The starting design is an 89-residue minibinder set against the twitching motility protein PilT from Haloplanus, whose sequence here may be a single domain.

Target: MAERSPSPVFLDTTVVSNFASTDGLGSLTTVLEPPVVVPTVRDEIERGERAGYEYLGVAVDALGESLPIREVPSEADDSDIRDHLDIGEAESILGVLAHGGAVATDDLAARRVAERRDLPVTGSIGLSCLVSNASRSTAKRLTSGSMGGANTEGTTRRSRA

Starting binder: DDRDDEDWFRRQERKLASLAANFHRISNIIEKIFESGGDEEMIEAVKDFFETVGVPYDDDNDEDLFRALFDVFEILLEQMIAQIEDLRR

Binder helix 1 lays Trp8, Arg11, Gln12 and Lys15 against a target patch that includes Thr13, Asn18, Glu44 and Tyr53. Helix 2, the following loop and helix 3 gather Val53, Val55, Val72 and Leu76 around target Ile125. All structures and binding changes here are computed predictions, with no laboratory measurement behind them. Each step makes its substitutions in the running best, initially this design.

## Step 1: positions 75 and 86

Problem: What follows from changing isoleucine 75 to valine and aspartate 86 to tyrosine, both in helix 3?

Solution: The pair is predicted to diminish binding and is dropped. Ile75 rests on target Ser128, while Asp86 grazes target Ser21 and Tyr55. The variant has no reliable pose, so neither substitution can be singled out.

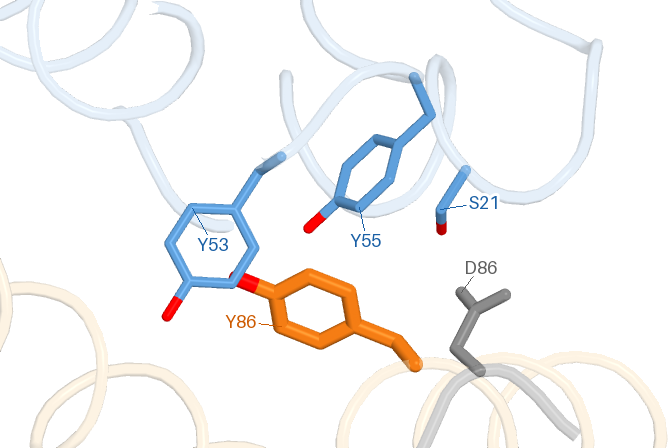
Aspartate 86 to tyrosine near target Ser21, Tyr53 and Tyr55, with the old side chain gray, the new one orange and target residues blue. These views use one predicted model apiece and draw its polar contacts as dashes; a bond that most other predictions lack is treated as absent in the text.

## Step 2: positions 51 and 82

Problem: How do glutamate 51 to glutamine (helix 2) and alanine 82 to valine (helix 3) fare?

Solution: They are predicted to be neutral and are not kept. Gln51 gains a backbone hydrogen bond to target Arg111, and the larger Val82 leans on target Thr22. Both firm up glancing contacts without evident benefit.

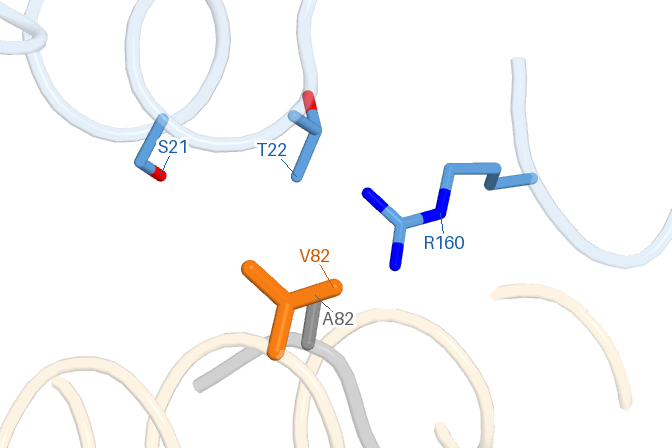
Alanine 82 to valine beside target Ser21 and Thr22.

## Step 3: positions 11 and 74

Problem: What about arginine 11 to alanine (helix 1) with glutamate 74 to aspartate (helix 3)?

Solution: The modelled interaction gets weaker, and the running best stands. Arg11 lies against target Thr13 and forms a salt bridge with target Glu44, which alanine cannot do. That is a plausible cause, but the pose is uncertain, and Glu74, though lacking a lasting contact, may matter too.

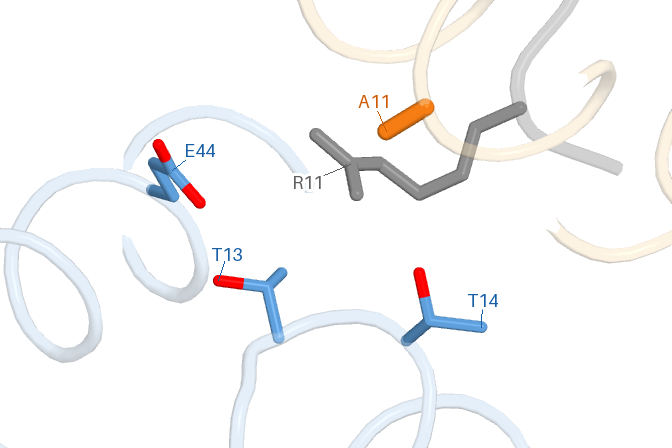
Arginine 11 to alanine near target Thr13, Thr14 and Glu44.

## Step 4: position 74

Problem: Does glutamate 74 to lysine matter on its own?

Solution: It is predicted to be deleterious and is discarded. Glu74 has no consistent target partner and the variant no dependable pose, so contacts leave this charge reversal's cost unexplained.

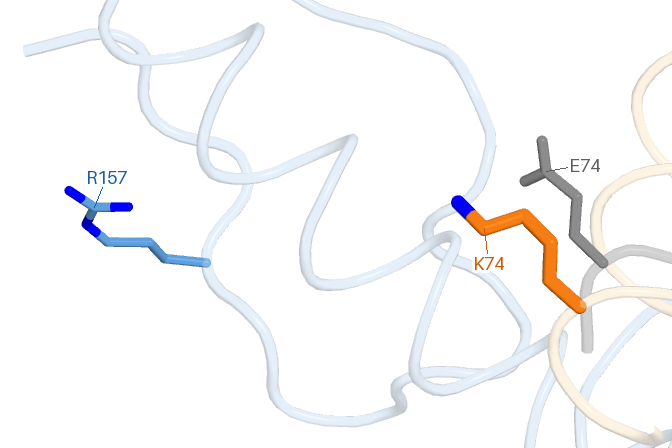
Glutamate 74 to lysine near target Arg157.

## Step 5: position 56

Problem: What does proline 56 to alanine do in the loop after helix 2?

Solution: The variant is predicted to bind better and becomes the running best. Neither residue touches the target consistently here. Removing proline's rigid ring may let the loop settle, helping neighboring Val55 sit against target Ile125 and Cys129.

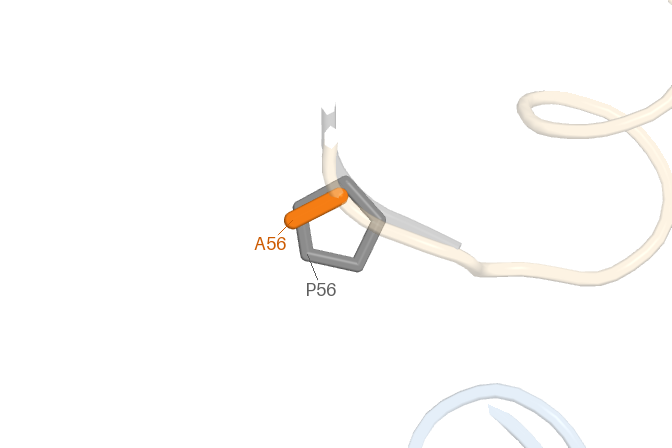
Proline 56 to alanine, with no target residue close enough to draw.

## Step 6: positions 5 and 10

Problem: How does helix 1 take aspartate 5 to asparagine and arginine 10 to glutamate?

Solution: Predicted binding hardly moves, so neither is retained. Asn5 settles on target Ala51, which aspartate only brushed, and position 10 stays out of steady contact. Binder Arg89 loses a hydrogen bond to the backbone of target Gly52.

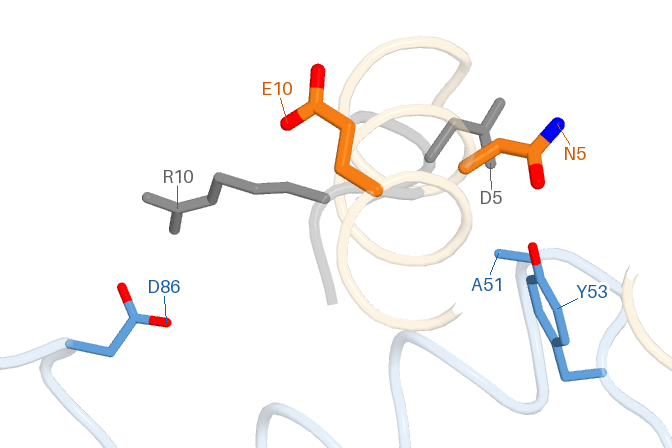
Aspartate 5 to asparagine and arginine 10 to glutamate, with target Ala51, Tyr53 and Asp86.

## Step 7: positions 15 and 72

Problem: What comes of lysine 15 to arginine (helix 1) with valine 72 to leucine (helix 3)?

Solution: The modelled interaction gets much weaker, and both are rejected. Lys15 rests on target Thr14 and hydrogen-bonds to target Ser17 and Asn18, while Val72 meets target Ile125. Either larger replacement could crowd its site, but no trustworthy pose emerges to show which.

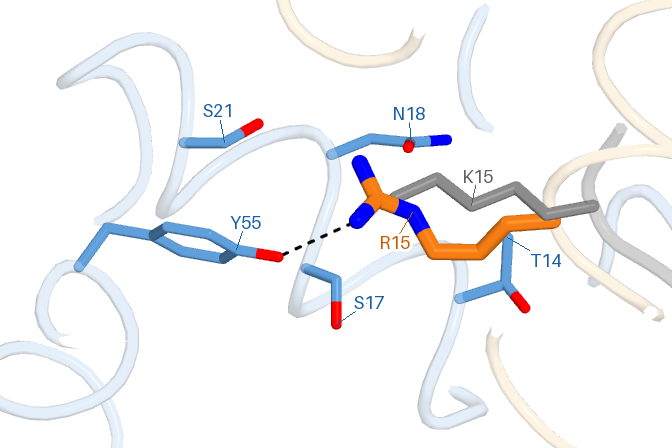
Lysine 15 to arginine among target Thr14, Ser17 and Asn18.

## Step 8: positions 71 and 79

Problem: What is the effect of aspartate 71 to leucine and glutamine 79 to arginine, both in helix 3?

Solution: Together they are predicted to boost binding, and both carry forward. Leu71 trades a salt bridge with target Arg136 for packing on target Cys129 and Ser132. Where glutamine only skimmed the surface, the longer Arg79 lies against target Asn18 and hydrogen-bonds to its backbone and to target Ser128. These gains apparently outweigh losing the salt bridge and binder Arg89's bond to target Gly52.

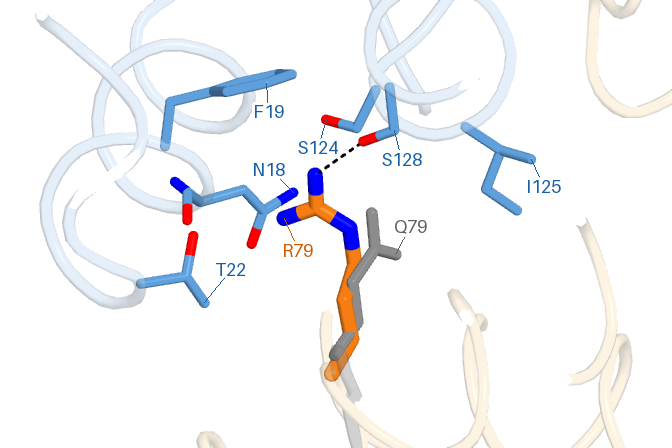
Glutamine 79 to arginine near target Asn18, Ser124 and Ser128.

## Step 9: positions 55 and 79

Problem: How do valine 55 to leucine, in the loop, and arginine 79 to lysine compare?

Solution: This variant is predicted to bind far worse and is set aside. Val55 fits against target Ile125 and Cys129, where leucine may be too long. Lysine keeps the charge at 79 but may not span target Asn18 and Ser128 as arginine's broad tip does. Without a credible pose, both remain conjectures.

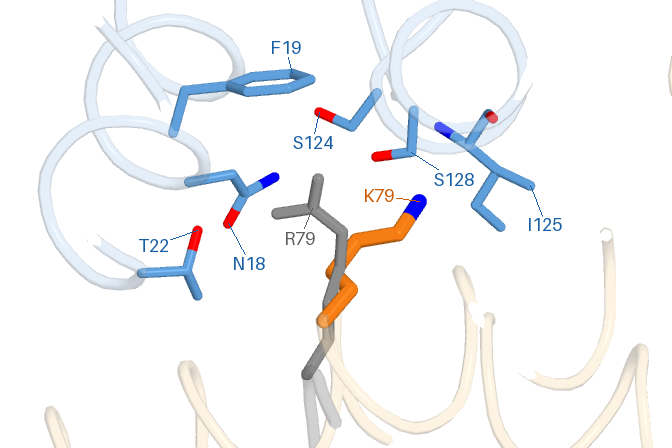
Arginine 79 to lysine, overlaid on the earlier pose, near target Asn18 and Ser128.

## Step 10: positions 12 and 55

Problem: What results from glutamine 12 to glutamate (helix 1) with valine 55 to isoleucine?

Solution: The pair is predicted to be strongly deleterious and is dropped. Glu12 still meets target Tyr53 and Tyr55, and Ile55 still meets target Ile125 and Cys129. However, binder Lys15 and Arg79 loosen from target Asn18, and Leu71 leaves target Cys129, although binder Asn22 reaches target Ile125. Added bulk or charge may shift the whole fit.

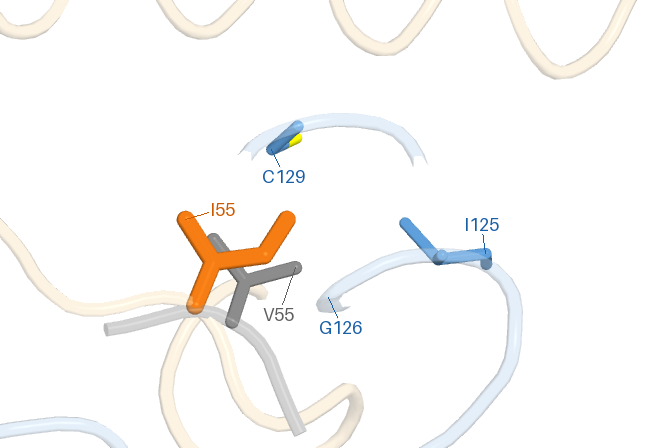
Valine 55 to isoleucine against target Ile125, Gly126 and Cys129.

## Step 11: positions 8 and 56

Problem: What happens with tryptophan 8 to phenylalanine (helix 1) and alanine 56 to proline?

Solution: Modelled binding weakens, leaving the running best unchanged. Phe8 keeps target Thr13, Gly48, Tyr53 and Leu56 but loses target Ser17 and Glu44. It is smaller and lacks the ring NH that can bond to that glutamate's backbone. Proline undoes step 5 and gives up a contact Ala56 now makes with target Met1, while binder Gly54 loses its backbone bond to target Thr122. Both substitutions may contribute.

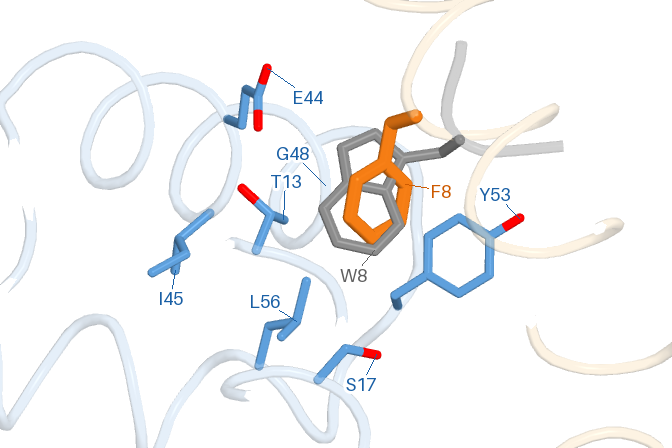
Tryptophan 8 to phenylalanine among target Thr13, Ser17, Glu44 and Tyr53.

## Step 12: positions 15 and 55

Problem: Where do lysine 15 to threonine and valine 55 to alanine lead?

Solution: They are predicted to diminish binding sharply and are not kept. The pose is unresolved, but threonine is probably too short to reach target Ser17 and Asn18, and alanine would cover less of target Ile125 and Cys129.

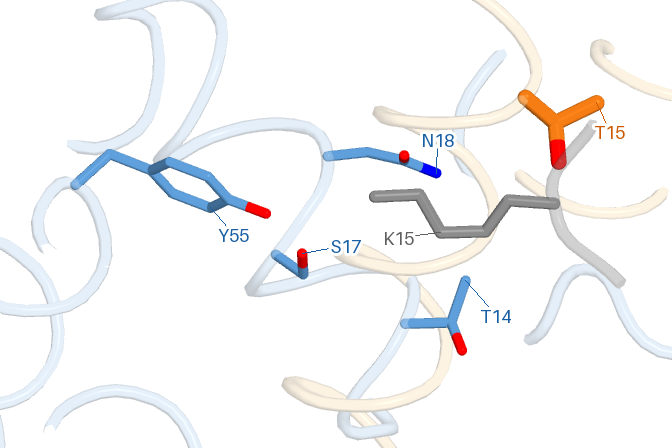
Lysine 15 to threonine, overlaid on the earlier pose, near target Ser17 and Asn18.

## Step 13: positions 5 and 68

Problem: What do aspartate 5 to alanine (helix 1) and alanine 68 to serine (helix 3) bring?

Solution: The modelled interaction gets stronger, and both join the running best. Ala5 brushes target Tyr53 as well as target Ala51, and position 68 has no lasting partner before or after. Such faint contacts do not explain the gain.

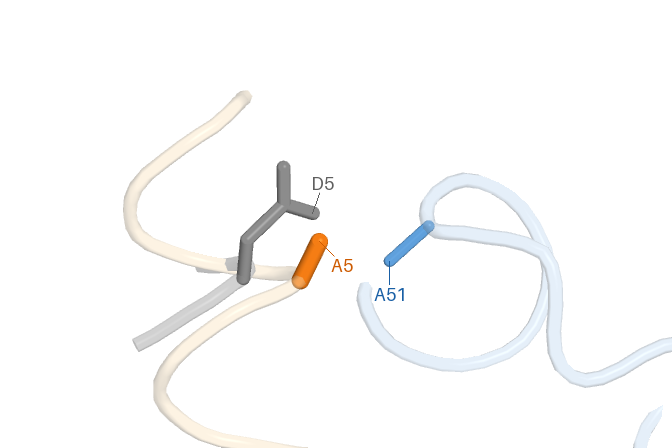
Aspartate 5 to alanine beside target Ala51.

## Step 14: positions 51 and 53

Problem: How does helix 2 respond to glutamate 51 to aspartate and valine 53 to leucine?

Solution: The pair is predicted to be beneficial and is retained. Asp51 gains a backbone hydrogen bond to target Arg111. Leu53 keeps valine's contact with target Ile125 and adds a main-chain hydrogen bond with target Gly126, suggesting the helix end sits more snugly. A similar Arg111 bond accompanied no gain in step 2, which hints at leucine's role without isolating it.

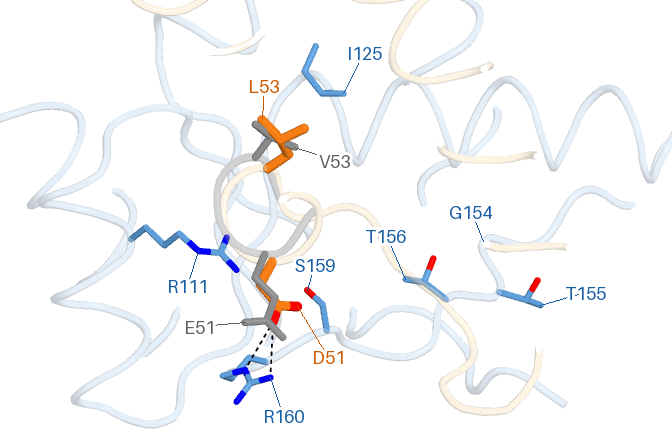
Valine 53 to leucine and glutamate 51 to aspartate near target Ile125 and Arg111.

## Step 15: positions 15 and 82

Problem: What about lysine 15 to arginine, now with alanine 82 to asparagine?

Solution: The variant is predicted to bind worse and is discarded. Arg15 extends its hydrogen bonding to target Ser21 and Tyr55, and Asn82 rests on target Thr22. Yet binder Arg11 loses its bond to target Thr14, and Arg79 swaps the backbone of target Asn18 for target Ser124. The new contacts may come at the expense of better ones.

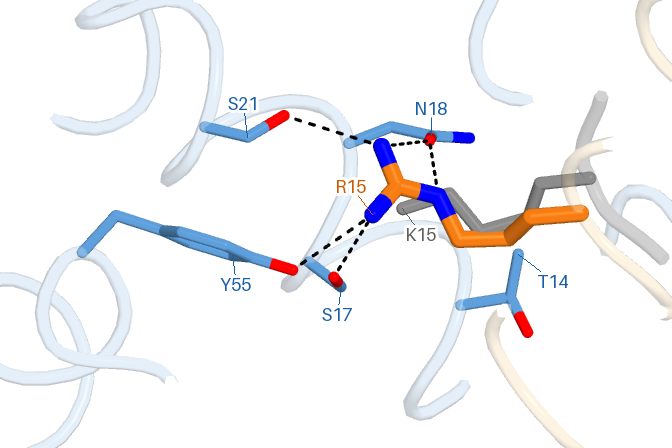
Lysine 15 to arginine near target Ser17, Asn18, Ser21 and Tyr55.

## Step 16: position 67

Problem: Does arginine 67 to asparagine, in helix 3, make a difference?

Solution: It is predicted to be neutral, so arginine stays. Asparagine removes a positive charge near target Arg136 but finds no steady partner. Any repulsion there seems mild, perhaps screened by water.

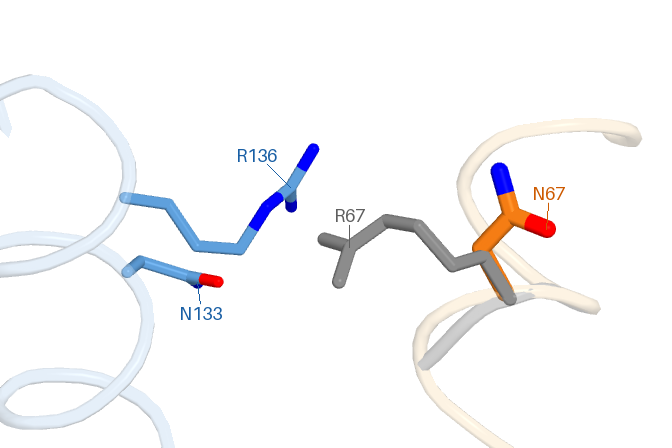
Arginine 67 to asparagine near target Asn133 and Arg136.

## Step 17: positions 71 and 75

Problem: How do leucine 71 to tyrosine and isoleucine 75 to serine fare?

Solution: The modelled interaction gets far weaker, and both are rejected. Leu71 sits on target Cys129 and Ser132, and Ile75 on target Ile125, Ser128 and Cys129. Bulky tyrosine and small, polar serine only graze this surface, and binder Leu53 loses its bond with target Gly126. The patch appears to need well-fitted aliphatic side chains.

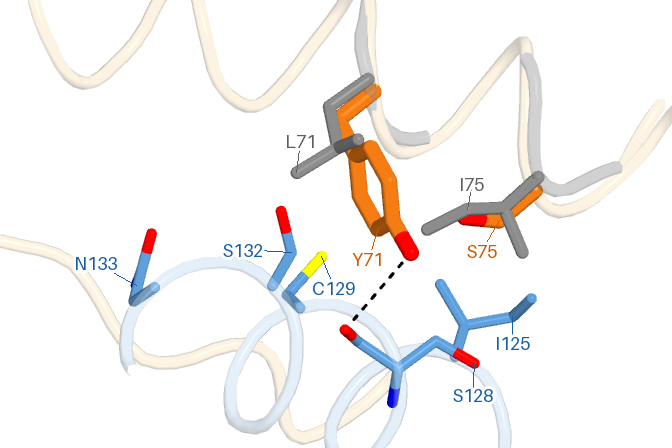
Leucine 71 to tyrosine and isoleucine 75 to serine near target Ile125, Ser128 and Cys129.

## Step 18: positions 86 and 89

Problem: What follows from aspartate 86 to valine and arginine 89 to glutamine, at the binder's C-terminal end?

Solution: They are predicted to boost binding and are kept. Asp86 lies against target Tyr55, whereas Val86 also reaches target Tyr53, and a nonpolar side chain plausibly suits those rings better. Position 89 has no steady contact either way. Binder Arg79 shifts from the backbone of target Asn18 toward target Ser124, as in step 15, so that shift alone decides neither outcome.

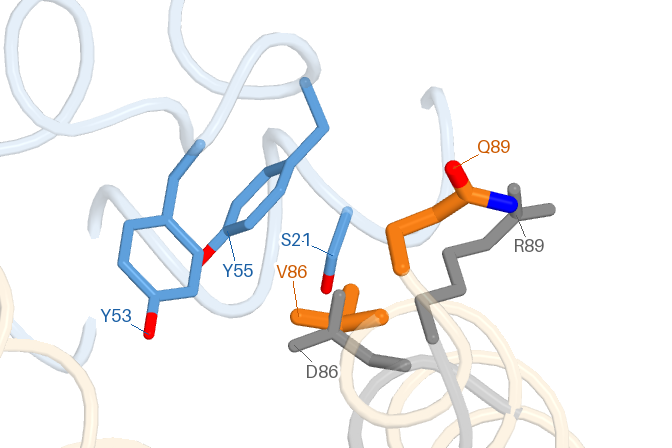
Aspartate 86 to valine and arginine 89 to glutamine, with target Ser21, Tyr53 and Tyr55.

## What the predictions favor

The best design overall combines steps 5, 8, 13, 14 and 18. It has a confidently modelled interface and is predicted to bind far better than the start.

Final binder: DDRDAEDWFRRQERKLASLAANFHRISNIIEKIFESGGDEEMIEAVKDFFDTLGVAYDDDNDEDLFRSLFLVFEILLERMIAQIEVLRQ

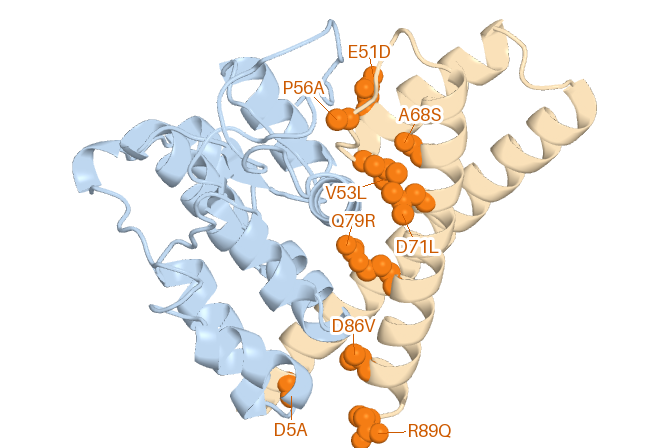
The final complex, with the target pale blue, the binder pale orange and side chains that differ from the start as orange spheres.

The predictions favor aliphatic cover for the target helix bearing Ile125 and Cys129, supplied by binder Leu53, Val55, Leu71, Val72, Ile75 and Leu76, with a proline-free position 56. On helix 1, they favor the large Trp8 between target Thr13 and Tyr53, Arg11 opposite target Glu44, and polar Gln12 and Lys15 for hydrogen bonds. Helix 3 adds the long, hydrogen-bonding Arg79 between target Asn18 and Ser128, and nonpolar Val86 against target Tyr53 and Tyr55.

They disfavor resizing binder Val55 or Val72, shrinking Trp8 or Ile75, putting tyrosine at 71, and replacing Arg11, Lys15 or Arg79, although that evidence comes from paired substitutions. Lysine at 74 is disfavored even alone. Throughout, the predictions reward preserving the fit of both target patches more reliably than simply adding contacts.